# Fitting a Minibinder to a Fasciclin Surface

How does a small helical protein cover a surface where oily side chains lie beside charged and polar ones? Burying hydrocarbon is favorable, but a polar group stripped of its water needs a new partner. This site on the Beta-Ig-H3/fasciclin protein of Truepera radiovictrix poses that problem to a 77-residue minibinder.

Target sequence: MVGVEPTEPAFGTFSSALADEELADVRELLMQEGPYTVFVPGNAAFDAYFEARGITKEAFLASDEMPEIIRAHIALGKYNADTLLGNDTLTAENLNGDTLTISREGDDFYVNGVPVDGPVVEGTGNVKNGALHFLLGVIEP

Starting binder: SSSSSISSPVLFFSFILVLLAEAKGPEAAEAEMERVIEKAPPSRRESWRRALRKFQELRERGMKSPERLFLAILREL

Co-folded model of the target and the binder:
């Protein structure tokens, strides 16, 4: 479409944030034994968050709040499909030390009321350090 | 478990490789992840090198979408 930038990847805003030098310690942590679970808001989720707050993506990425928001999306523990299906509601601790409430309604999952989008991404056999979920909204501290 | 448990964080290694490539370009991402491999325990190095090689191969064949790269690397693992 003429005059429109190419479509960004589904998690380009999250990528730009987590790639920031200020979060290098978080990137290193995620590559330890864990386990960890990462909840990744898609670009549309971030765009809605930016619109609601009257800020730009660039202002967010430069903000003092960006690292805290990213850390809020990373939980200690592995919360994969099996764990989620075994519980109607459970809690997890994120990297800020705050509680995330993970709930299920039928086949749908929510984190602090934010819907999970699609199936979990997790390691198979030889990859056991975590799970990754896409979200339809941004978890706020 | 006779195969020894491979506790390898390759899921997030691959995720971070792809997100860094998107944010900083593939050359910077590869350089950072090479340093990560160098510091890693020996038990992780082969799987992480395999993920990095798969990333390079897929990009050389023209795959540029970060989501597609991430999922394609995971299929190899």
């Amino acid at each position: 479409m003429v005059g429109v930038e190419p479509t960004e990847p589904a998690f380009g805003t999250f990528s730009s944030a987590l790639a920031d030098e200020e979060l290098a310690d978080v990137r290193e942590l995620l590559m330890q034994e864990g386990p960890y679970t990462v909840f990744v808001p898609g670009n549309a989720a971030f765009d809605a968050y930016f619109e609601a707050r009257g800020i730009t993506k660039e202002a967010f990425l430069a903000s003092d709040e960006m690292p805290e928001i990213i850390r809020a999306h990373i939980a200690l523990g592995k919360y994969n499909a099996d764990t989620l299906l075994g519980n109607d509601t459970l809690t997890a601790e994120n990297l800020n030390g705050d509680t995330l409430t993970i709930s299920r309604e039928g086949d749908d999952f929510y984190v602090n009321g934010v819907p999970v989008d699609g199936p979990v991404v997790e390691g198979t056999g030889n990859v056991k350090n975590g799970a990754l979920h896409f979200l339809l909204g941004v978890i706020e501290p | 478990s006779s195969s020894s448990s491979i506790s390898s964080p390759v899921l997030f290694f691959s995720f971070i490789l792809v997100l860094l490539a998107e944010a900083k370009g593939p050359e910077a991402a590869e350089a950072e992840m090479e340093r990560v491999i160098e510091k890693a325990p020996p038990s992780r190095r082969e799987s992480w090198r395999r993920a990095l090689r798969k990333f390079q191969e897929l990009r050389e064949r023209g795959m540029k979408s970060p989501e597609r790269l991430f999922l394609a690397i995971l299929r190899e693992l």

All structures and outcomes here are computed by a structural model, so they are plausible but untested by experiment. Each round makes mutations in the binder and compares the result with the baseline, the best design so far. Mutations carry forward only when the result ranks higher.

## The first helix and its surroundings

What happens when L11H and F12L put a polar ring and a smaller hydrophobe early in the first helix?

Prediction: The design ranks lower. Binder Phe12 reaches target Leu30, Tyr36, Val38, Asn129 and Gly130, whereas leucine keeps only Leu30. Binder His11 trades packing on target Gly130 and Ala131 for a hydrogen bond to Asn129, and the binder shifts. Lost aromatic packing is a likely cost, though neither mutation is tested alone.

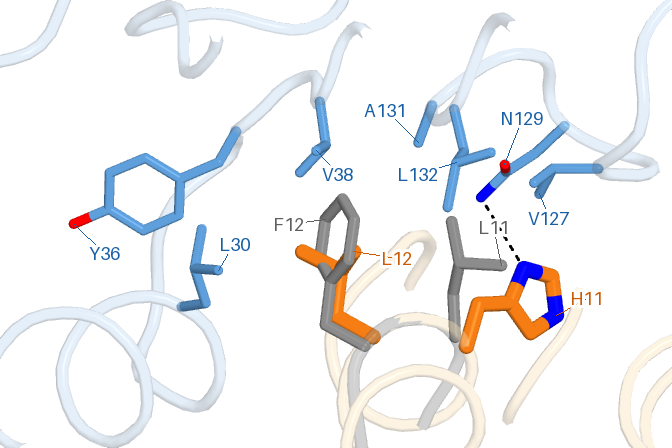
F12L and L11H near target Leu30, Tyr36, Val38 and Asn129, with old side chains gray, new ones orange and target residues blue. Only one of the repeated predictions is pictured each time, with dashes for its possible hydrogen bonds; only those that persist from model to model count as bonds in the text.

What about L11I, together with the charge reversal E32R in the second helix?

Prediction: This pair ranks lower. Binder Glu32 forms a salt bridge with target Arg27, while arginine finds no lasting partner. Binder Ile11 leaves target Gly130 and Ala131 and only grazes Asn129. Either loss could matter.

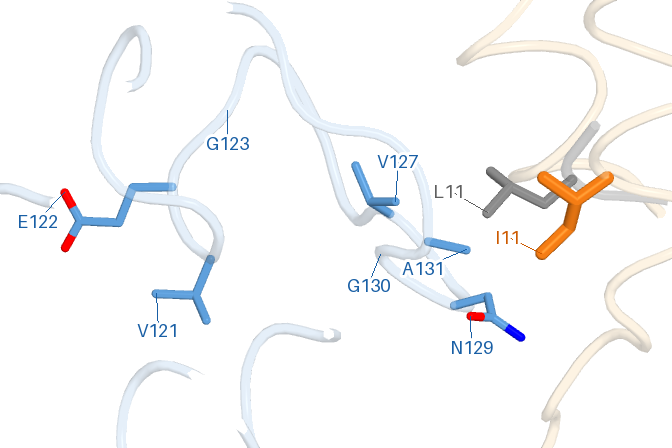
L11I beside target Asn129, Gly130 and Ala131.

How do two conservative mutations fare, L19I in the first helix and K39R in the second?

Prediction: They rank higher and enter the baseline. Binder Ile19, branched nearer the backbone, keeps target Ser15 and Leu18 and exchanges Ala19 for Phe11. Binder Glu22 gains hydrogen bonds to the target backbone at Phe11 and Gly12. Since binder Arg39 merely brushes target Glu28, a better fit around the isoleucine is the likelier explanation, though unproven.

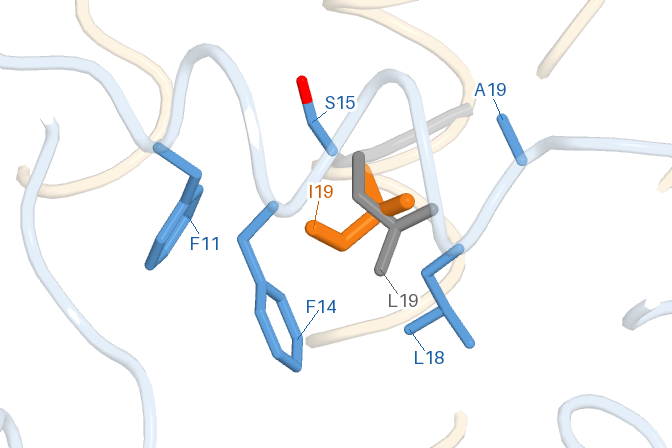
L19I among target Phe11, Ser15, Leu18 and Ala19.

Suppose the first helix gains a ring through L11Y and loses a charge through E22S?

Prediction: The result ranks about level, so the baseline stays. Binder Ser22 lacks glutamate's hydrogen bonds to target Phe11, Gly12 and Ser15. Binder Tyr11 rests on target Ala131 and Leu132, where the baseline's leucine meets Glu122. A gain may offset a loss, or both may be minor.

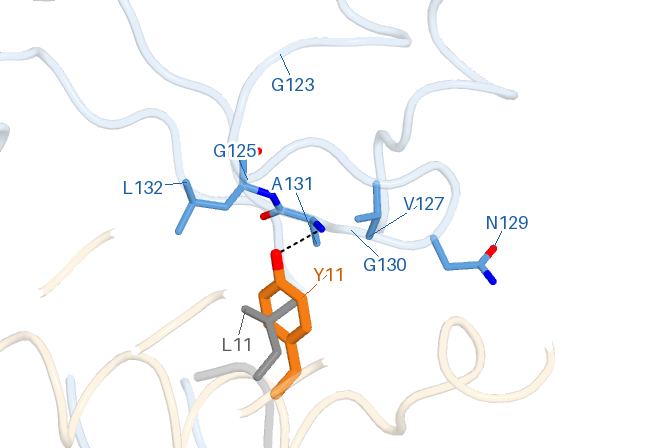
L11Y near target Ala131 and Leu132.

What follows from L20V in the first helix and P66I in the fourth?

Prediction: The variant ranks lower. Binder Leu20 lies against target Ala19 and Arg27, but the shorter valine hardly reaches Arg27. Binder Ile66 keeps target Phe11 and loses Ala10. Removing proline may also loosen the start of its helix.

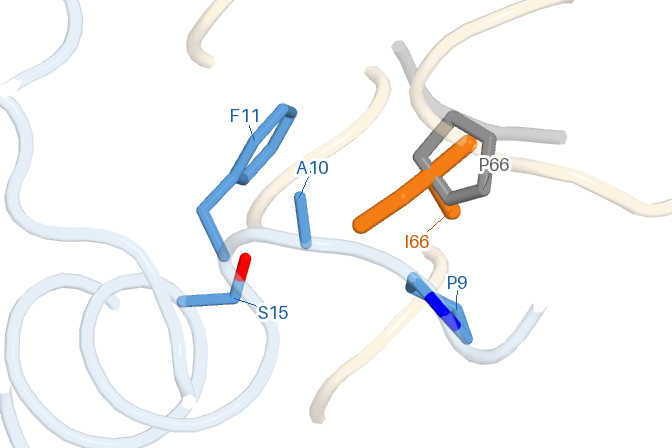
P66I beside target Pro9, Ala10 and Phe11.

Late in the first helix, what if E22D shortens an acid while A23W adds bulk?

Prediction: Together they rank far lower. Binder Asp22 touches target Pro9 but loses glutamate's hydrogen bonds. Binder Trp23 covers target Ser16 and Ala19, which alanine only skims. The earlier serine variant loses those same bonds and stays level, so the bulky ring or a misplaced charge may be responsible.

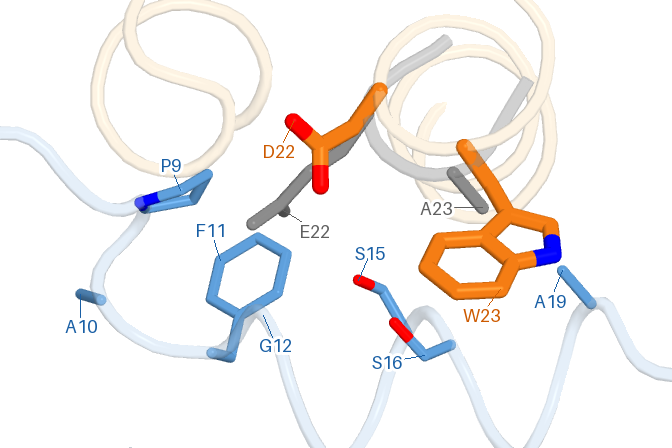
E22D and A23W near target Pro9, Gly12, Ser16 and Ala19.

How does the first helix respond to the smaller hydrophobes of L11V and F15L?

Prediction: The design ranks far lower. Binder Phe15 nestles among target Phe11, Phe14, Val40 and Leu132, and leucine retains only Leu132. Binder Val11 loses target Glu122 and scarcely meets Ala131. The binder repositions, consistent with an underfilled hydrophobic pocket.

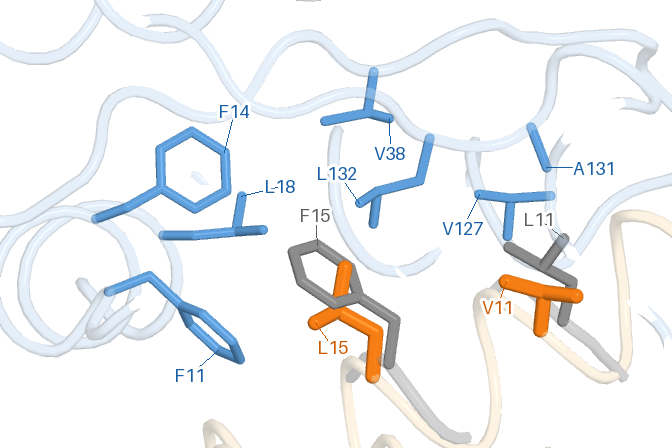
F15L and L11V among target Phe11, Phe14, Ala131 and Leu132.

What if S8A removes a hydroxyl early in the first helix and I19L restores leucine?

Prediction: This ranks lower. Binder Leu19 swaps target Phe11 back for Ala19, supporting a preference for isoleucine. However, binder position 8 also trades a backbone hydrogen bond with target Asn126 for contact with Asn129, so the cost may be shared.

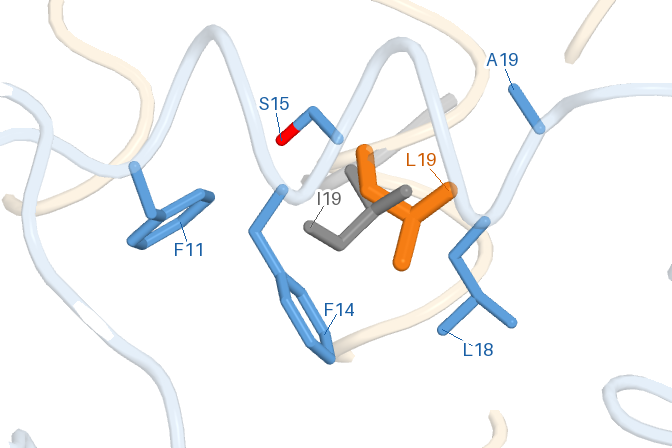
I19L beside target Phe11, Ser15, Leu18 and Ala19.

Where do P9G in the first helix and S65E in the loop before the fourth leave the design?

Prediction: It ranks lower. Binder Gly9 makes a backbone hydrogen bond to target Asn129 but gives up proline's packing there and on Met31. Binder Glu65 loses serine's contact with target Glu8 and its bond to the target Pro9 backbone. Glycine's flexibility and repulsion between acids are both plausible causes.

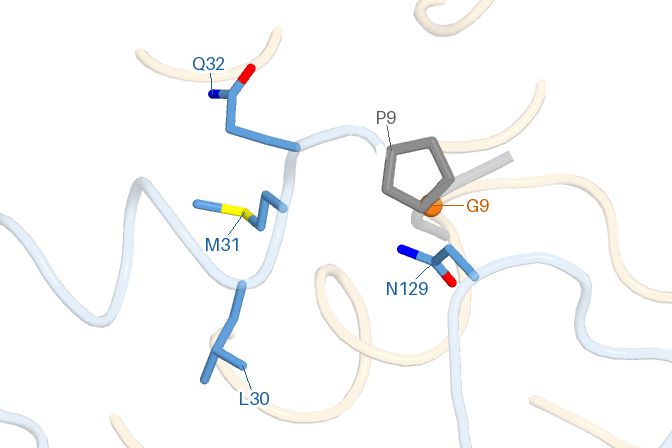
P9G near target Met31 and Asn129.

What do the larger, more polar side chains of I16Y and L20R do midway along the first helix?

Prediction: Their design ranks far lower. Binder Tyr16 keeps target Arg27 but exchanges Met31 for Leu18. Binder Arg20 hydrogen-bonds to target Ser15 in place of leucine's packing on Ala19 and Arg27. The binder moves and its Phe12 loses target Tyr36, suggesting that the original arrangement cannot accommodate this pair.

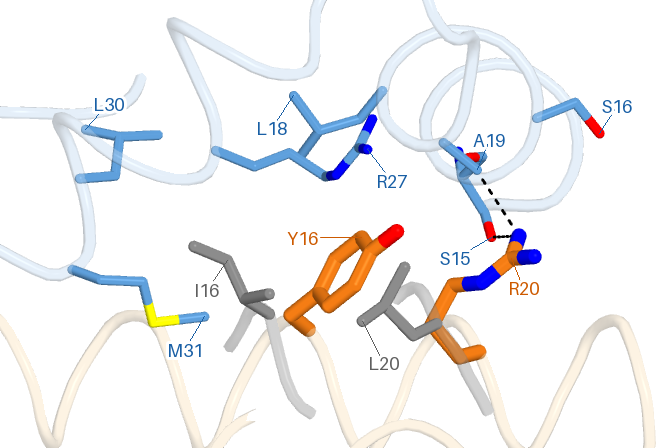
I16Y and L20R among target Ser15, Leu18, Arg27 and Met31.

And if P9Y and F12I move an aromatic ring one helical turn earlier?

Prediction: The rank falls far lower. Binder Ile12 holds target Leu30 but loses Tyr36, Val38 and Gly130, much as leucine does. Binder Tyr9 meets target Glu33 instead of Met31 and Asn129, so its ring apparently cannot replace the missing one.

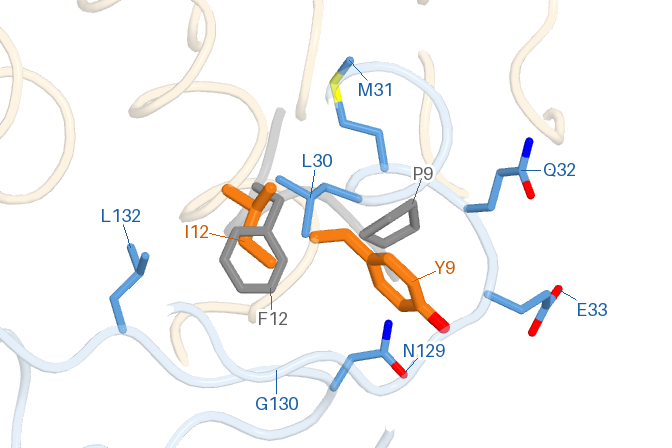
F12I and P9Y near target Leu30, Met31 and Glu33.

What comes of P9A and K24R, at opposite ends of the first helix?

Prediction: The rank is essentially unchanged, and neither is kept. Binder Ala9 only grazes target Met31 and Gln32. Binder Arg24 replaces lysine's salt bridge to target Glu21 with a bond to the Ala19 backbone, remaining near the like charge of target Arg27. The binder's proline seems dispensable in this pairing.

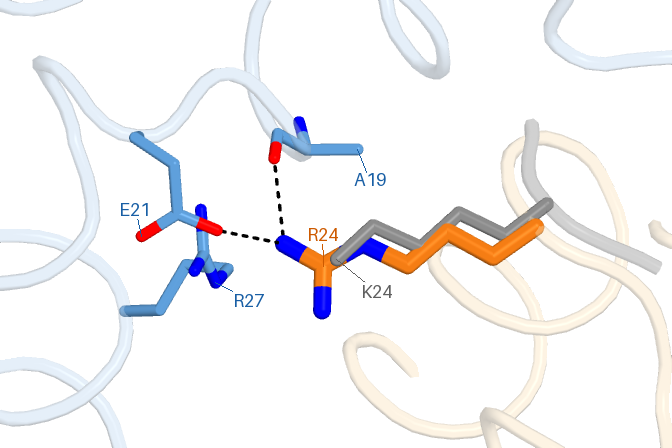
K24R beside target Ala19, Glu21 and Arg27.

## The fourth helix and the face it shares with the first

How do S5L in the opening loop and E67Y in the fourth helix compare with the baseline?

Prediction: They rank higher, and both carry forward. Binder Tyr67 keeps glutamate's contacts with target Pro9 and Phe134 and adds Glu8, which also gains a hydrogen bond from binder Ser65. Binder Leu5 makes no stable contact, where serine brushes target Asn126. Replacing an acid with a ring near target Glu8 plausibly helps, although the leucine could contribute indirectly.

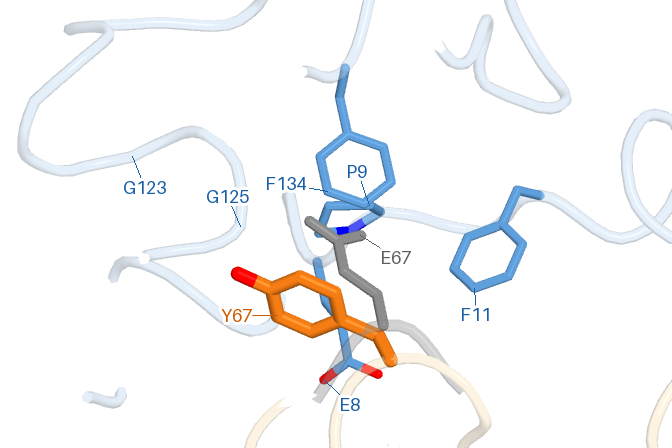
E67Y beside target Glu8, Pro9 and Phe134.

What if L5I alters that loop again while P9R adds charge to the first helix?

Prediction: The combination ranks lower. Binder Arg9 keeps target Gln32 and forms a salt bridge with Glu33, but loses Met31. Neither side chain at binder position 5 engages the target steadily. An exposed salt bridge may repay little of the lost packing.

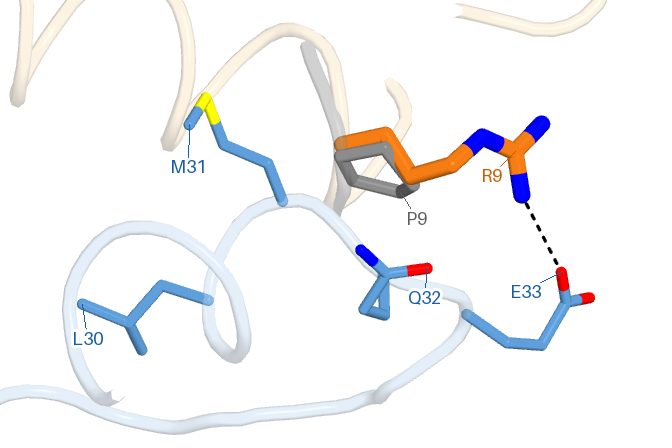
P9R near target Met31, Gln32 and Glu33.

How does the middle of the first helix take the aromatic pair I16W and I19F?

Prediction: The result ranks far lower. Binder Trp16 adds target Leu18 and Ala19 to Arg27 and Met31, yet binder Phe19 loses isoleucine's close packing and only skims target Phe11 and Ser15. Binder Phe12 also leaves target Tyr36 and Val38. The extra bulk appears to displace its neighbors.

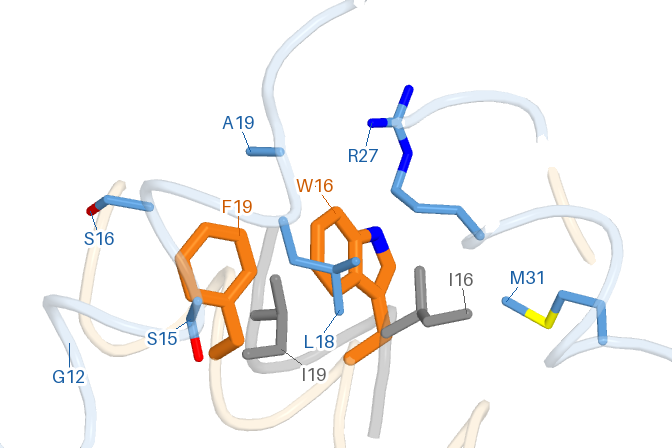
I16W and I19F among target Ser15, Leu18, Arg27 and Met31.

What happens with amides in the first and fourth helices, L11N and Y67Q?

Prediction: This design ranks far lower. Binder Asn11 gives up leucine's packing on target Val127 and Ala131. Binder Gln67 keeps target Pro9 and gains Phe11 but loses Glu8 and Phe134. The binder shifts, and its Arg44 loses the salt bridge to target Glu33. Reduced nonpolar surface may unsettle both sites.

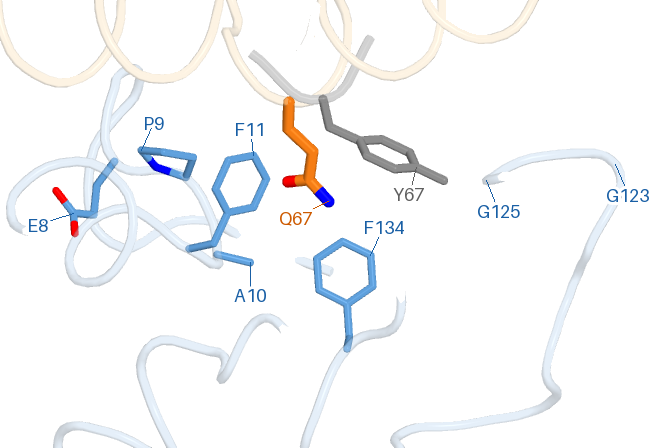
Y67Q near target Glu8, Pro9, Phe11 and Phe134.

Suppose F13L and E22L place two leucines in the first helix?

Prediction: They rank far lower. Binder Leu13 still contacts target Met31, as phenylalanine does. Binder Leu22 lies against target Phe11, Gly12 and Ser15 without glutamate's hydrogen bond to Ser15. These modest changes do not explain so large a drop.

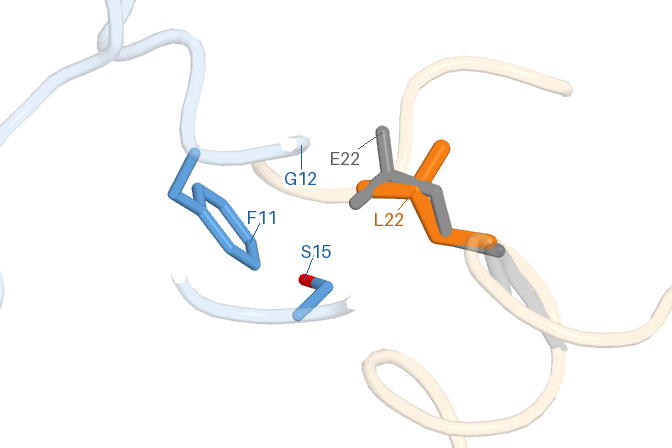
E22L beside target Phe11, Gly12 and Ser15.

What of M33V in the second helix with Y67D in the fourth?

Prediction: The pair ranks far lower. Binder Val33 loses methionine's faint contact with target Met31. Binder Asp67 leaves target Glu8, Pro9 and Phe134 for Ala10 and Phe11, and binder Ser65 loses its bond to target Glu8. A short acid probably suits this region poorly, while valine may disturb the binder's own helix.

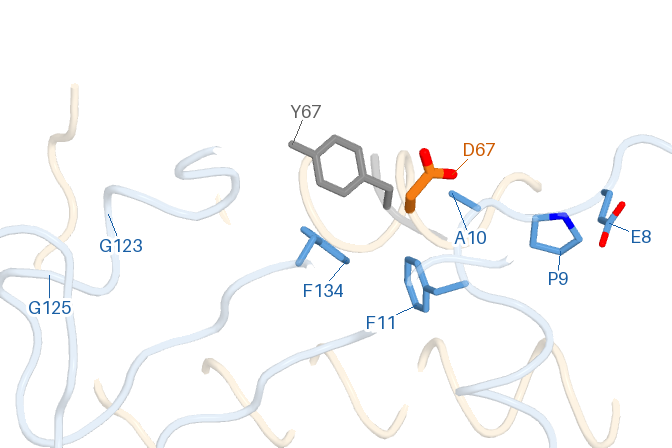
Y67D near target Glu8, Ala10, Phe11 and Phe134.

What if I19L and Y67E restore starting residues in the first and fourth helices?

Prediction: The reversion ranks lower. Binder Leu19 again loses target Phe11. Binder Glu67 contacts target Ala10 and Phe11, hydrogen-bonding to the Ala10 backbone, but tyrosine's contacts disappear, as does the bond from binder Ser65 to target Glu8. With binder Leu5 and Arg39 still present, this supports isoleucine and tyrosine as a pair without separating them.

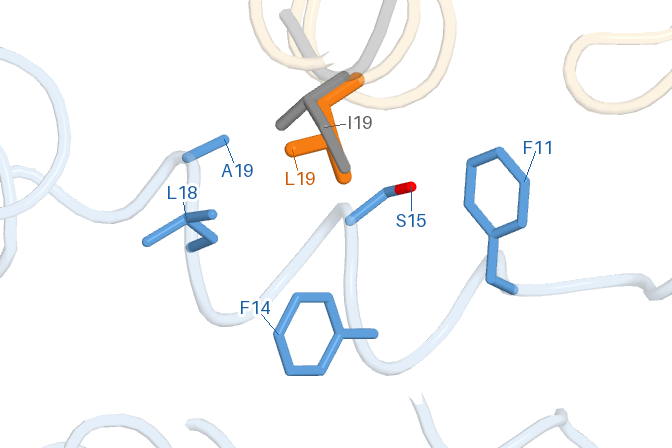
I19L among target Phe11, Phe14, Ser15 and Leu18.

## The whole interface

The best design carries S5L, L19I, K39R and E67Y. It ranks far higher than the start, and its interface is predicted with confidence.

Final binder: SSSSLISSPVLFFSFILVILAEAKGPEAAEAEMERVIERAPPSRRESWRRALRKFQELRERGMKSPYRLFLAILREL

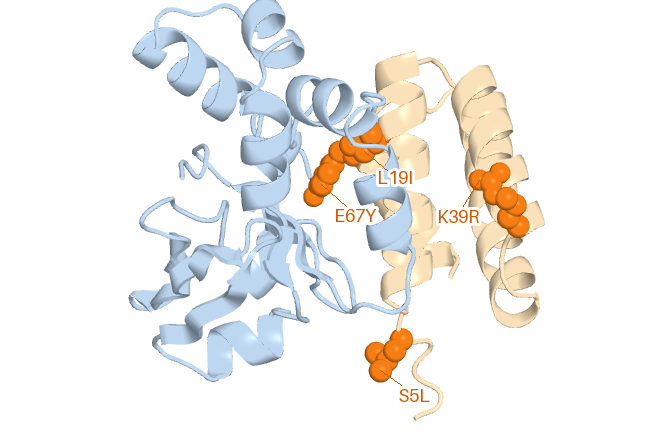
The final complex, with the target pale blue, the binder pale orange and side chains that differ from the start as orange spheres.

What does this target want? Because mutations come in pairs, each preference is an inference. The predictions favor a hydrophobic first helix, with binder Phe12 against target Leu30, Tyr36 and Val38, and binder Phe15 among target Phe11, Phe14, Val40 and Leu132. Alongside, they favor medium aliphatic side chains: binder Ile16 by target Met31, binder Ile19 by target Phe11, and binder Leu20 by target Ala19 and Arg27. Binder position 11 accepts leucine or tyrosine, and position 9 proline or alanine.

At the rim, they favor binder Tyr67 against target Glu8, Pro9 and Phe134, with binder Ser65 bonding nearby. Complementary charges complete the modelled interface, as binder Glu32, Arg44 and Arg68 pair with target Arg27, Glu33 and Glu8, respectively.

The predictions disfavor shrinking binder Phe12 or Phe15, putting large rings at binder positions 16 and 19, placing acids near target Glu8, and trading established packing for an isolated polar bond.